The target is a nucleotidyltransferase domain-containing protein from unclassified Caldilineaceae.

Target sequence: MPFDTSVLDEAIERRSKRLEEERKRLFAQTISLLDKHSCHFGIRSAYIFGSLAQPRRFREHSDVDIAIETSRPELLTEAIGRFSSLLERDVDLVDLSVVPFADRIRREGVPWTPKSS

Starting nanobody (VHH), numbered sequentially along the chain: EVQLQASGGGLVQAGGSLRLSCAASGRISRRSMLAWFRQAPGKEREFVTAIMWRKDITSYTDSVKGRFTISRDNAKNTVYLEMNSLKPEDTAVYYCATGDYTSSVSGDWYNAFKYWGQGTQVTVSS

Predicted complex (target, then binder):
Amino acid sequence: MPFDTSVLDEAIERRSKRLEEERKRLFAQTISLLDKHSCHFGIRSAYIFGSLAQPRRFREHSDVDIAIETSRPELLTEAIGRFSSLLERDVDLVDLSVVPFADRIRREGVPWTPKSS
Amino acid sequence: EVQLQASGGGLVQAGGSLRLSCAASGRISRRSMLAWFRQAPGKEREFVTAIMWRKDITSYTDSVKGRFTISRDNAKNTVYLEMNSLKPEDTAVYYCATGDYTSSVSGDWYNAFKYWGQGTQVTVSS
């Protein structure tokens, strides 16, 4: 047997564990940014969706996908840029009022709401 | 700039099937959504279905759920509409359109679809 599959299996498991650890860290960072900046950007509620919201589906190049209900949609492009810069990763902010996907995203996403003042 | 070409329309008996294609030329951003709309004679254009270009998120109007399926092939820059169990009320010109779900400030999601293809006629005889 010229190749030991146990070494490859361990390498695959180690990489998977690092990616899942990064997913959890990035998820927490995303929550923190929403907590800190939602008032400024008028974000009334959000849903984290896509691979960031799904255990073991996060990949090295995955986007941060957030759907929002916002009172200030004119700030959406600025918010995308701010969050992308702070997370050092591509961010999609999806305004639920301008897409035909709202029901599905609300069903499948992880909800976030502002903390009560 | 994106140019869209819809094809695959035709005449079919009620209960039949058709598959429409929408081929895109030009740049489709990763934040794009593609949709099918239709317009019957004397009626306003209406939404049928949409899909996000880089994510497996779809939406369907109620009257086509379970009968129509939207899909995409990113390598071919193409979306498809598979229409089954066709009814005479599905008779319309079908249009594909694309828009960016991160650029609109209007709050009317129909306005997010900025690029439209030529339509393809679907006629369902009873």

All structures and binding outcomes here are computed predictions, and none comes from an experiment.

In the binder's CDR2, T58 hydrogen-bonds to the target's R104. How does the T58→Y variant stack up against the starting design on predicted binding? It is roughly level. Y58 bonds to R104 through its backbone, which suggests that this link does not need threonine's side chain. The starting sequence remains the working design.

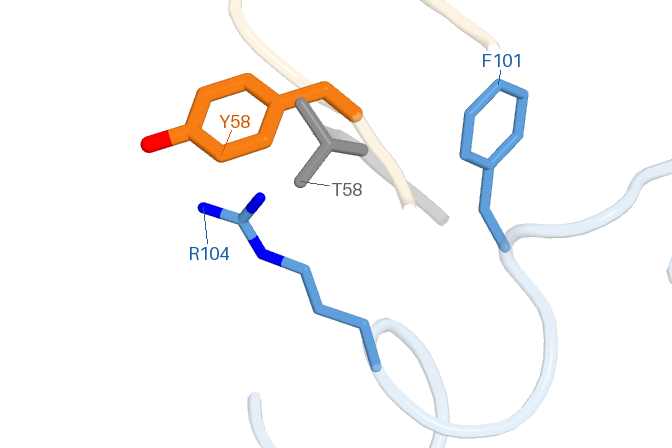
T58→Y near the target's F101 and R104, with the old side chain in gray, the new one in orange and target residues in blue. Dashes in these pictures mark polar contacts in a single prediction; the description keeps to bonds found in a majority of the models.

G107, in the binder's CDR3, grazes the target's S97 and V98. Does G107→A reduce predicted affinity? No, it seems steady. Alanine only brushes V98, so the added methyl probably buries too little surface to matter. Glycine stays.

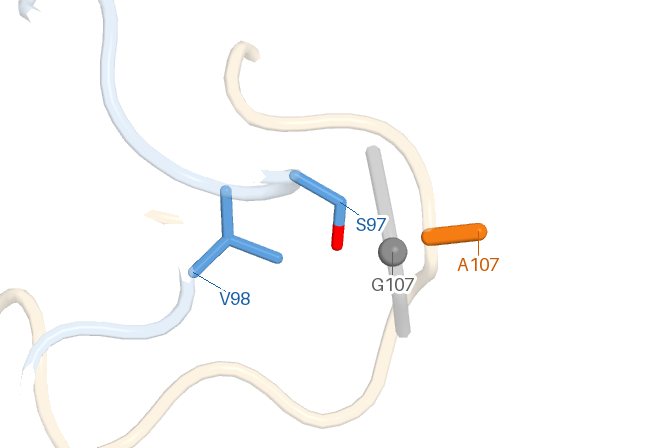
G107→A with the target's S97 and V98.

In CDR3, the binder's T102 rests against the target's I80, while its S104 has no lasting contact. True or false: with T102→K and S104→R together, predicted binding weakens? False; it is about the same. K102 merely skims the target's L76 and T77, and the binder's new R104 lies against the target's E74. Neither new charge forms a salt bridge, which may be why the pair adds nothing. Neither is kept.

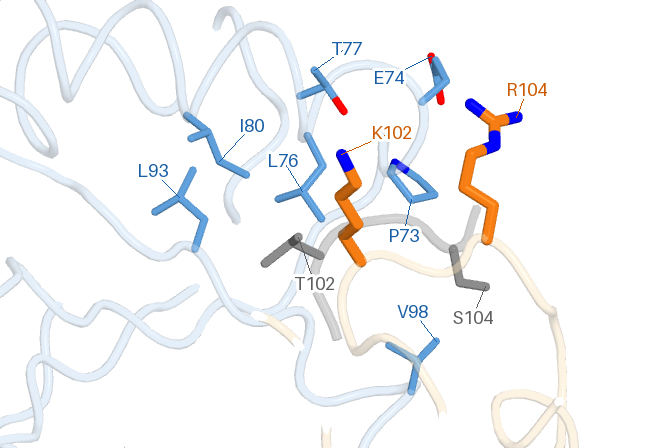
T102→K and S104→R with target residues including E74, L76, T77 and I80.

The binder's S59, in CDR2, lies against the target's P100 and F101 and hydrogen-bonds to the P100 backbone. Does S59→T loosen the predicted hold on the target? No, the hold becomes firmer. T59 loses the hydrogen bond but still meets both rings, and the binder's M33 now reaches P100 too. Threonine's extra methyl probably suits this nonpolar patch well enough to outweigh the lost bond. S59→T joins the working design.

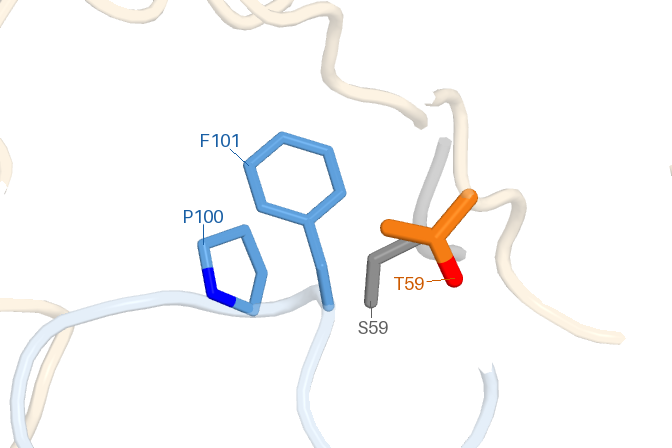
S59→T with the target's P100 and F101.

S103, in the binder's CDR3, makes only glancing contact with the target's V98. Would you categorise S103→R as enhancing, reducing or neutral for predicted affinity? It is neutral. Arginine likewise only grazes V98 and finds no acidic partner, so it probably points mostly into solvent. This variant is set aside.

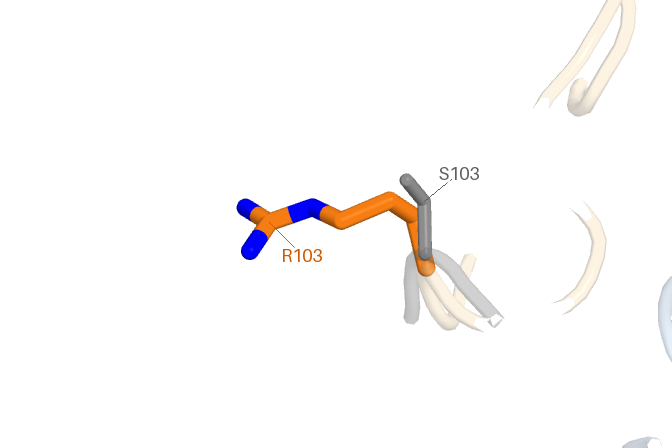
S103→R, with no target residue close enough to be drawn.

The binder's T102 sits against the target's I80. How does the T102→W variant compare with the working design on predicted binding? The two are about even. Tryptophan keeps I80, lies against the target's D92, and hydrogen-bonds to both D92 and the L93 backbone. Meanwhile, the binder's R31 loses its salt bridge to D92 and its hydrogen bond to the target's V91 backbone. The gains and losses plausibly cancel, and threonine stays.

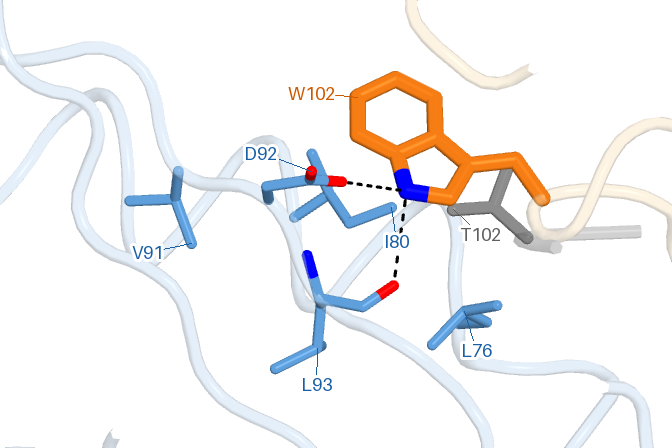
T102→W with the target's L76, I80, V91, D92 and L93.

The binder's I57, in CDR2, touches the target's F49 and F101, and its A112, in CDR3, brushes the target's V98. Do I57→F and A112→S together lower predicted affinity? No, it appears to rise. F57 keeps both aromatic neighbours and extends to the target's R104 and I105, while S112 settles against V98 and hydrogen-bonds to its backbone. A broader ring on a hydrophobic patch and a hydroxyl paired with exposed backbone could each help, but their shares cannot be separated. Both are carried forward.

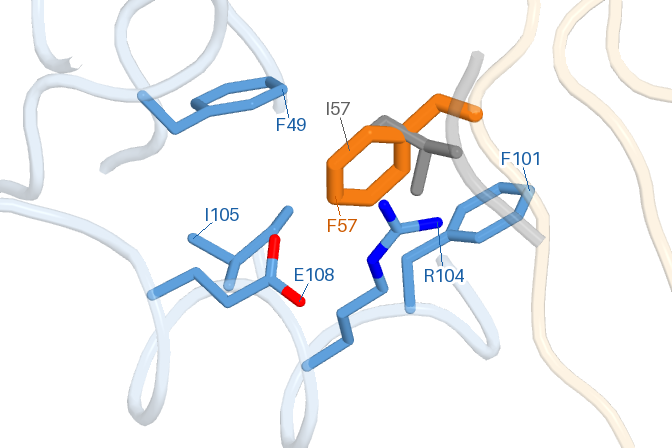
I57→F with the target's F49, F101, R104, I105 and E108.

Y110, in the binder's CDR3, has no persistent contact with the target. True or false: the Y110→E variant is predicted to bind less well than the working design? False; it does just as well. Glutamate makes no lasting contact either, so the position probably lies outside the interface, where even a new charge matters little. Tyrosine is retained.

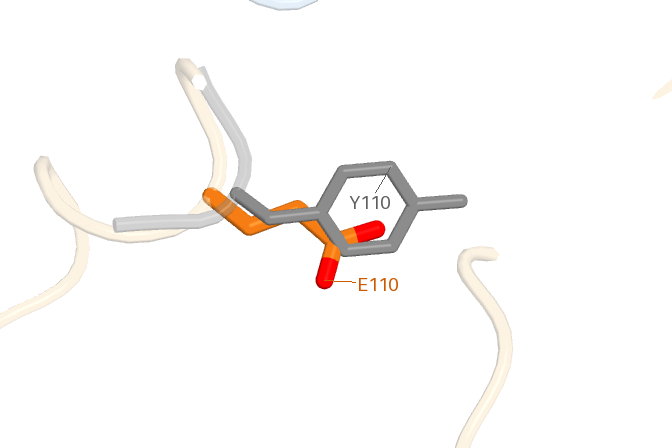
Y110→E, with no target residue near enough to be shown.

The binder's S103 still only skims the target's V98. With F57 and S112 now in place, does S103→R weaken the predicted grip? No, the grip tightens. R103 itself hardly meets V98, but the neighbouring binder residue S104 now rests on the target's P73. A small shift of the loop may be responsible, though arginine's own contacts do not explain why a previously neutral substitution helps here. S103→R enters the working design.

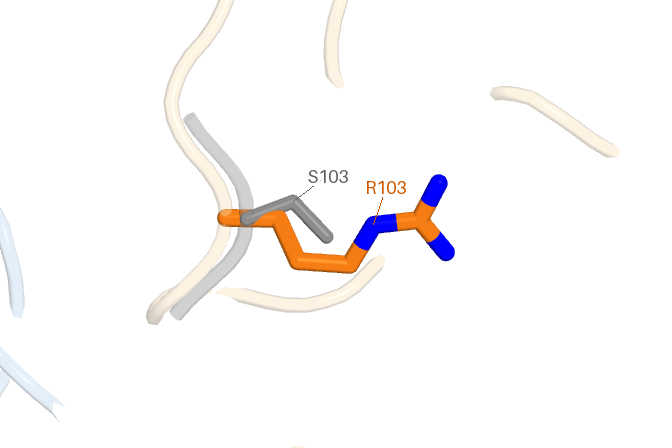
S103→R, with no target residue within drawing range.

The binder's F57 nestles among the target's F49, F101, R104 and I105. Is F57→W predicted to enhance affinity, reduce it or leave it alone? It reduces it greatly. Tryptophan touches the same residues, but the binder's Y101 loses a backbone-to-backbone hydrogen bond with the target's D95, and its T102 moves from the target's L76 to I80. The larger ring may be too bulky for the site, nudging the binder out of position. Phenylalanine stays.

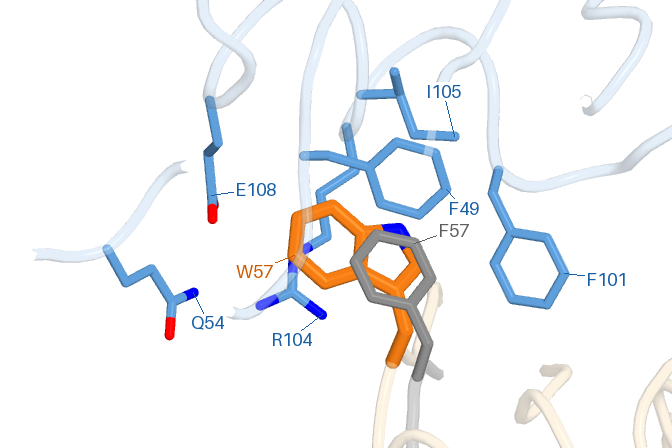
F57→W with target residues including F49, F101, R104 and I105.

Besides F57 on that same patch, the binder has S112 touching the target's V98 and hydrogen-bonding to its backbone. Where does a variant with F57→L and S112→V stand on predicted binding? It falls far behind the working design. L57 no longer reaches the target's F49, and V112, lacking a hydroxyl, loses the hydrogen bond and only grazes V98. The backbone bond from the binder's Y101 to the target's D95 also goes. Either substitution, or both, could be responsible, and neither is kept.

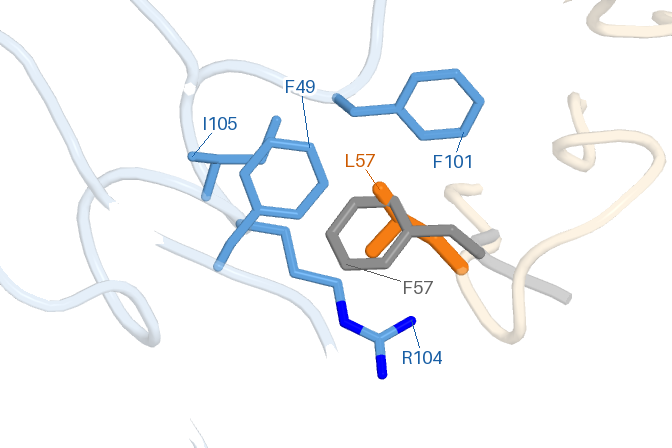
F57→L with the target's F49, F101, R104 and I105.

In CDR3, the binder's V105 leans on the target's V98, and its W109 covers V98, V99 and P100. Do V105→S and W109→Y together reduce predicted affinity? Yes, it seems to drop. S105 all but loses V98, while Y109 keeps tryptophan's partners with a smaller ring. Both probably bury less of this hydrophobic loop, though this variant cannot assign the loss to either. The working design is unchanged.

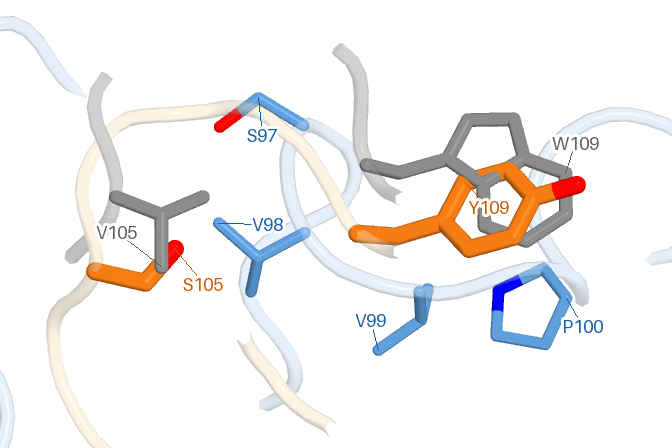
V105→S and W109→Y with the target's S97, V98, V99 and P100.

I51, in the binder's CDR2, scarcely touches the target's F101. True or false: I51→A weakens predicted binding? True. Alanine has the same faint contact, but the binder's M52 loses the target's V94, and its Y101 loses the backbone bond to the target's D95. Isoleucine probably supports the binder's loops from within, so trimming it disturbs contacts made by other residues. I51 is retained.

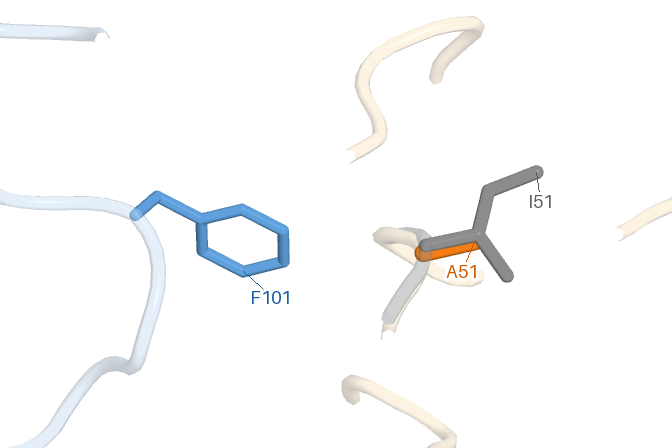
I51→A with the target's F101.

The binder's W109 spans the target's V98, V99 and P100. Does W109→Y on its own loosen the predicted hold? Yes, the hold weakens. Tyrosine meets the same residues, yet the binder's M52 again slips off the target's V94, and the bond from its Y101 to the target's D95 is lost. This substitution is therefore costly even without V105→S, probably because tryptophan's broader face seats the binder better. Tryptophan stays.

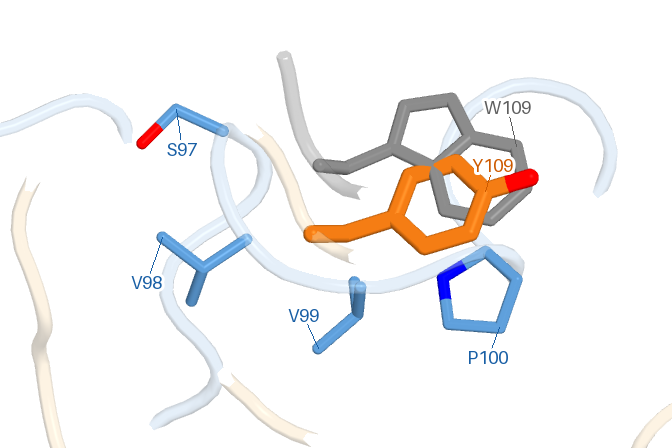
W109→Y with the target's S97, V98, V99 and P100.

K55, in the binder's CDR2, forms salt bridges with the target's D63, D65 and D92 and lies against D65. Does K55→A count as enhancing, reducing or neutral for predicted affinity? It is strongly reducing. The variant yields no reliable bound structure, so its contacts cannot be described. Lysine's positive charge probably anchors the binder in this acidic cluster, which a short, uncharged alanine cannot do. K55 is kept.

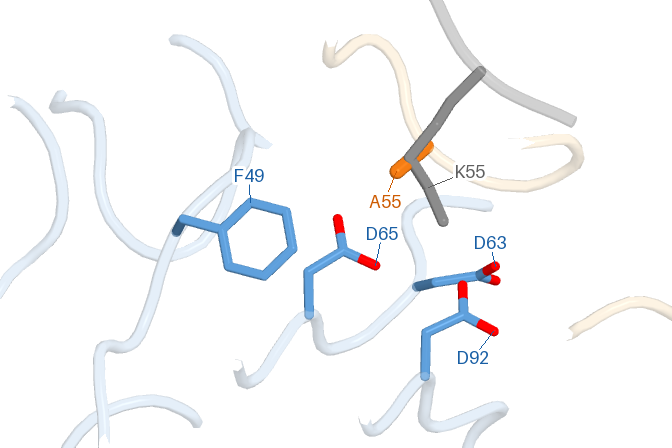
K55→A with the target's F49, D63, D65 and D92.

The binder's F57 contacts the target's F49, F101, R104 and I105. How does the F57→Y variant measure up to the working design on predicted binding? It is roughly level. Tyrosine preserves all of these contacts, suggesting that the site suits a six-membered aromatic ring and tolerates a hydroxyl without rewarding it. Phenylalanine remains.

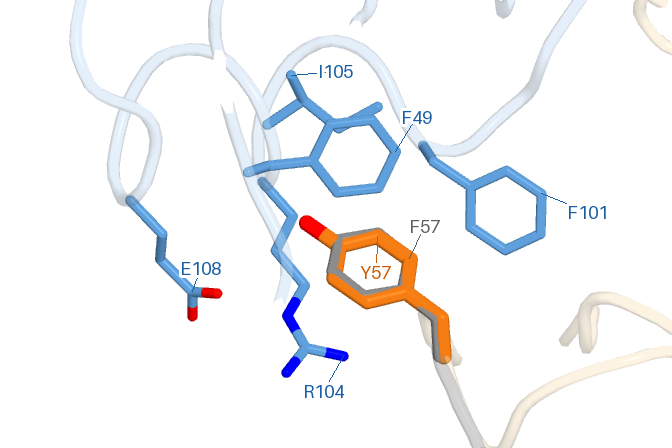
F57→Y with the target's F49, F101, R104, I105 and E108.

The best design overall carries I57→F, S59→T, S103→R and A112→S. It has a confidently modelled interface and is predicted to bind far better than the starting nanobody.

Final sequence: EVQLQASGGGLVQAGGSLRLSCAASGRISRRSMLAWFRQAPGKEREFVTAIMWRKDFTTYTDSVKGRFTISRDNAKNTVYLEMNSLKPEDTAVYYCATGDYTRSVSGDWYNSFKYWGQGTQVTVSS

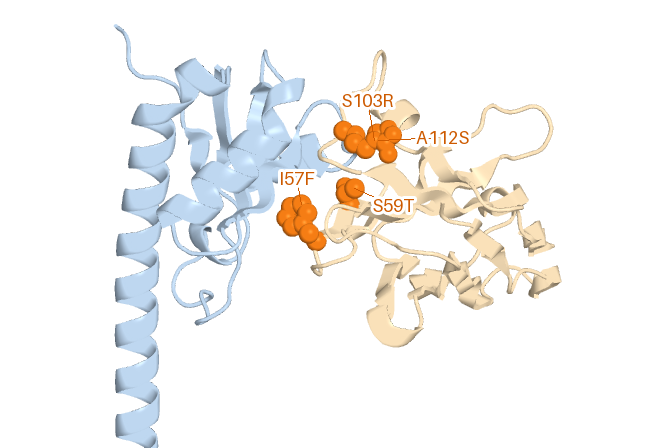
The whole final complex, with the target in pale blue, the binder in pale orange and the side chains that differ from the start as orange spheres.

Against this target, the predictions favor a positive charge at its acidic cluster and well-fitted packing over the nonpolar surface nearby. The binder's K55 supplies that charge to the target's D63, D65 and D92. Binder position 57 suits phenylalanine or tyrosine against the target's F49, F101, R104 and I105, and position 59 prefers threonine to serine against P100 and F101. The target's V98–P100 loop is best covered by tryptophan at binder position 109, accompanied in the best design by V105 and by S112, whose hydroxyl can pair with the loop's backbone. The binder's M52 contact with the target's V94 and its Y101 backbone bond to D95 look worth preserving, since several weaker variants lose them.

The predictions argue against removing the binder's K55, enlarging position 57 to tryptophan, shrinking I51 or W109, and combining leucine at 57 with valine at 112. The substitutions tried at binder positions 58, 102, 104, 107 and 110 make little difference, while arginine at 103 is favored only once F57 and S112 are present.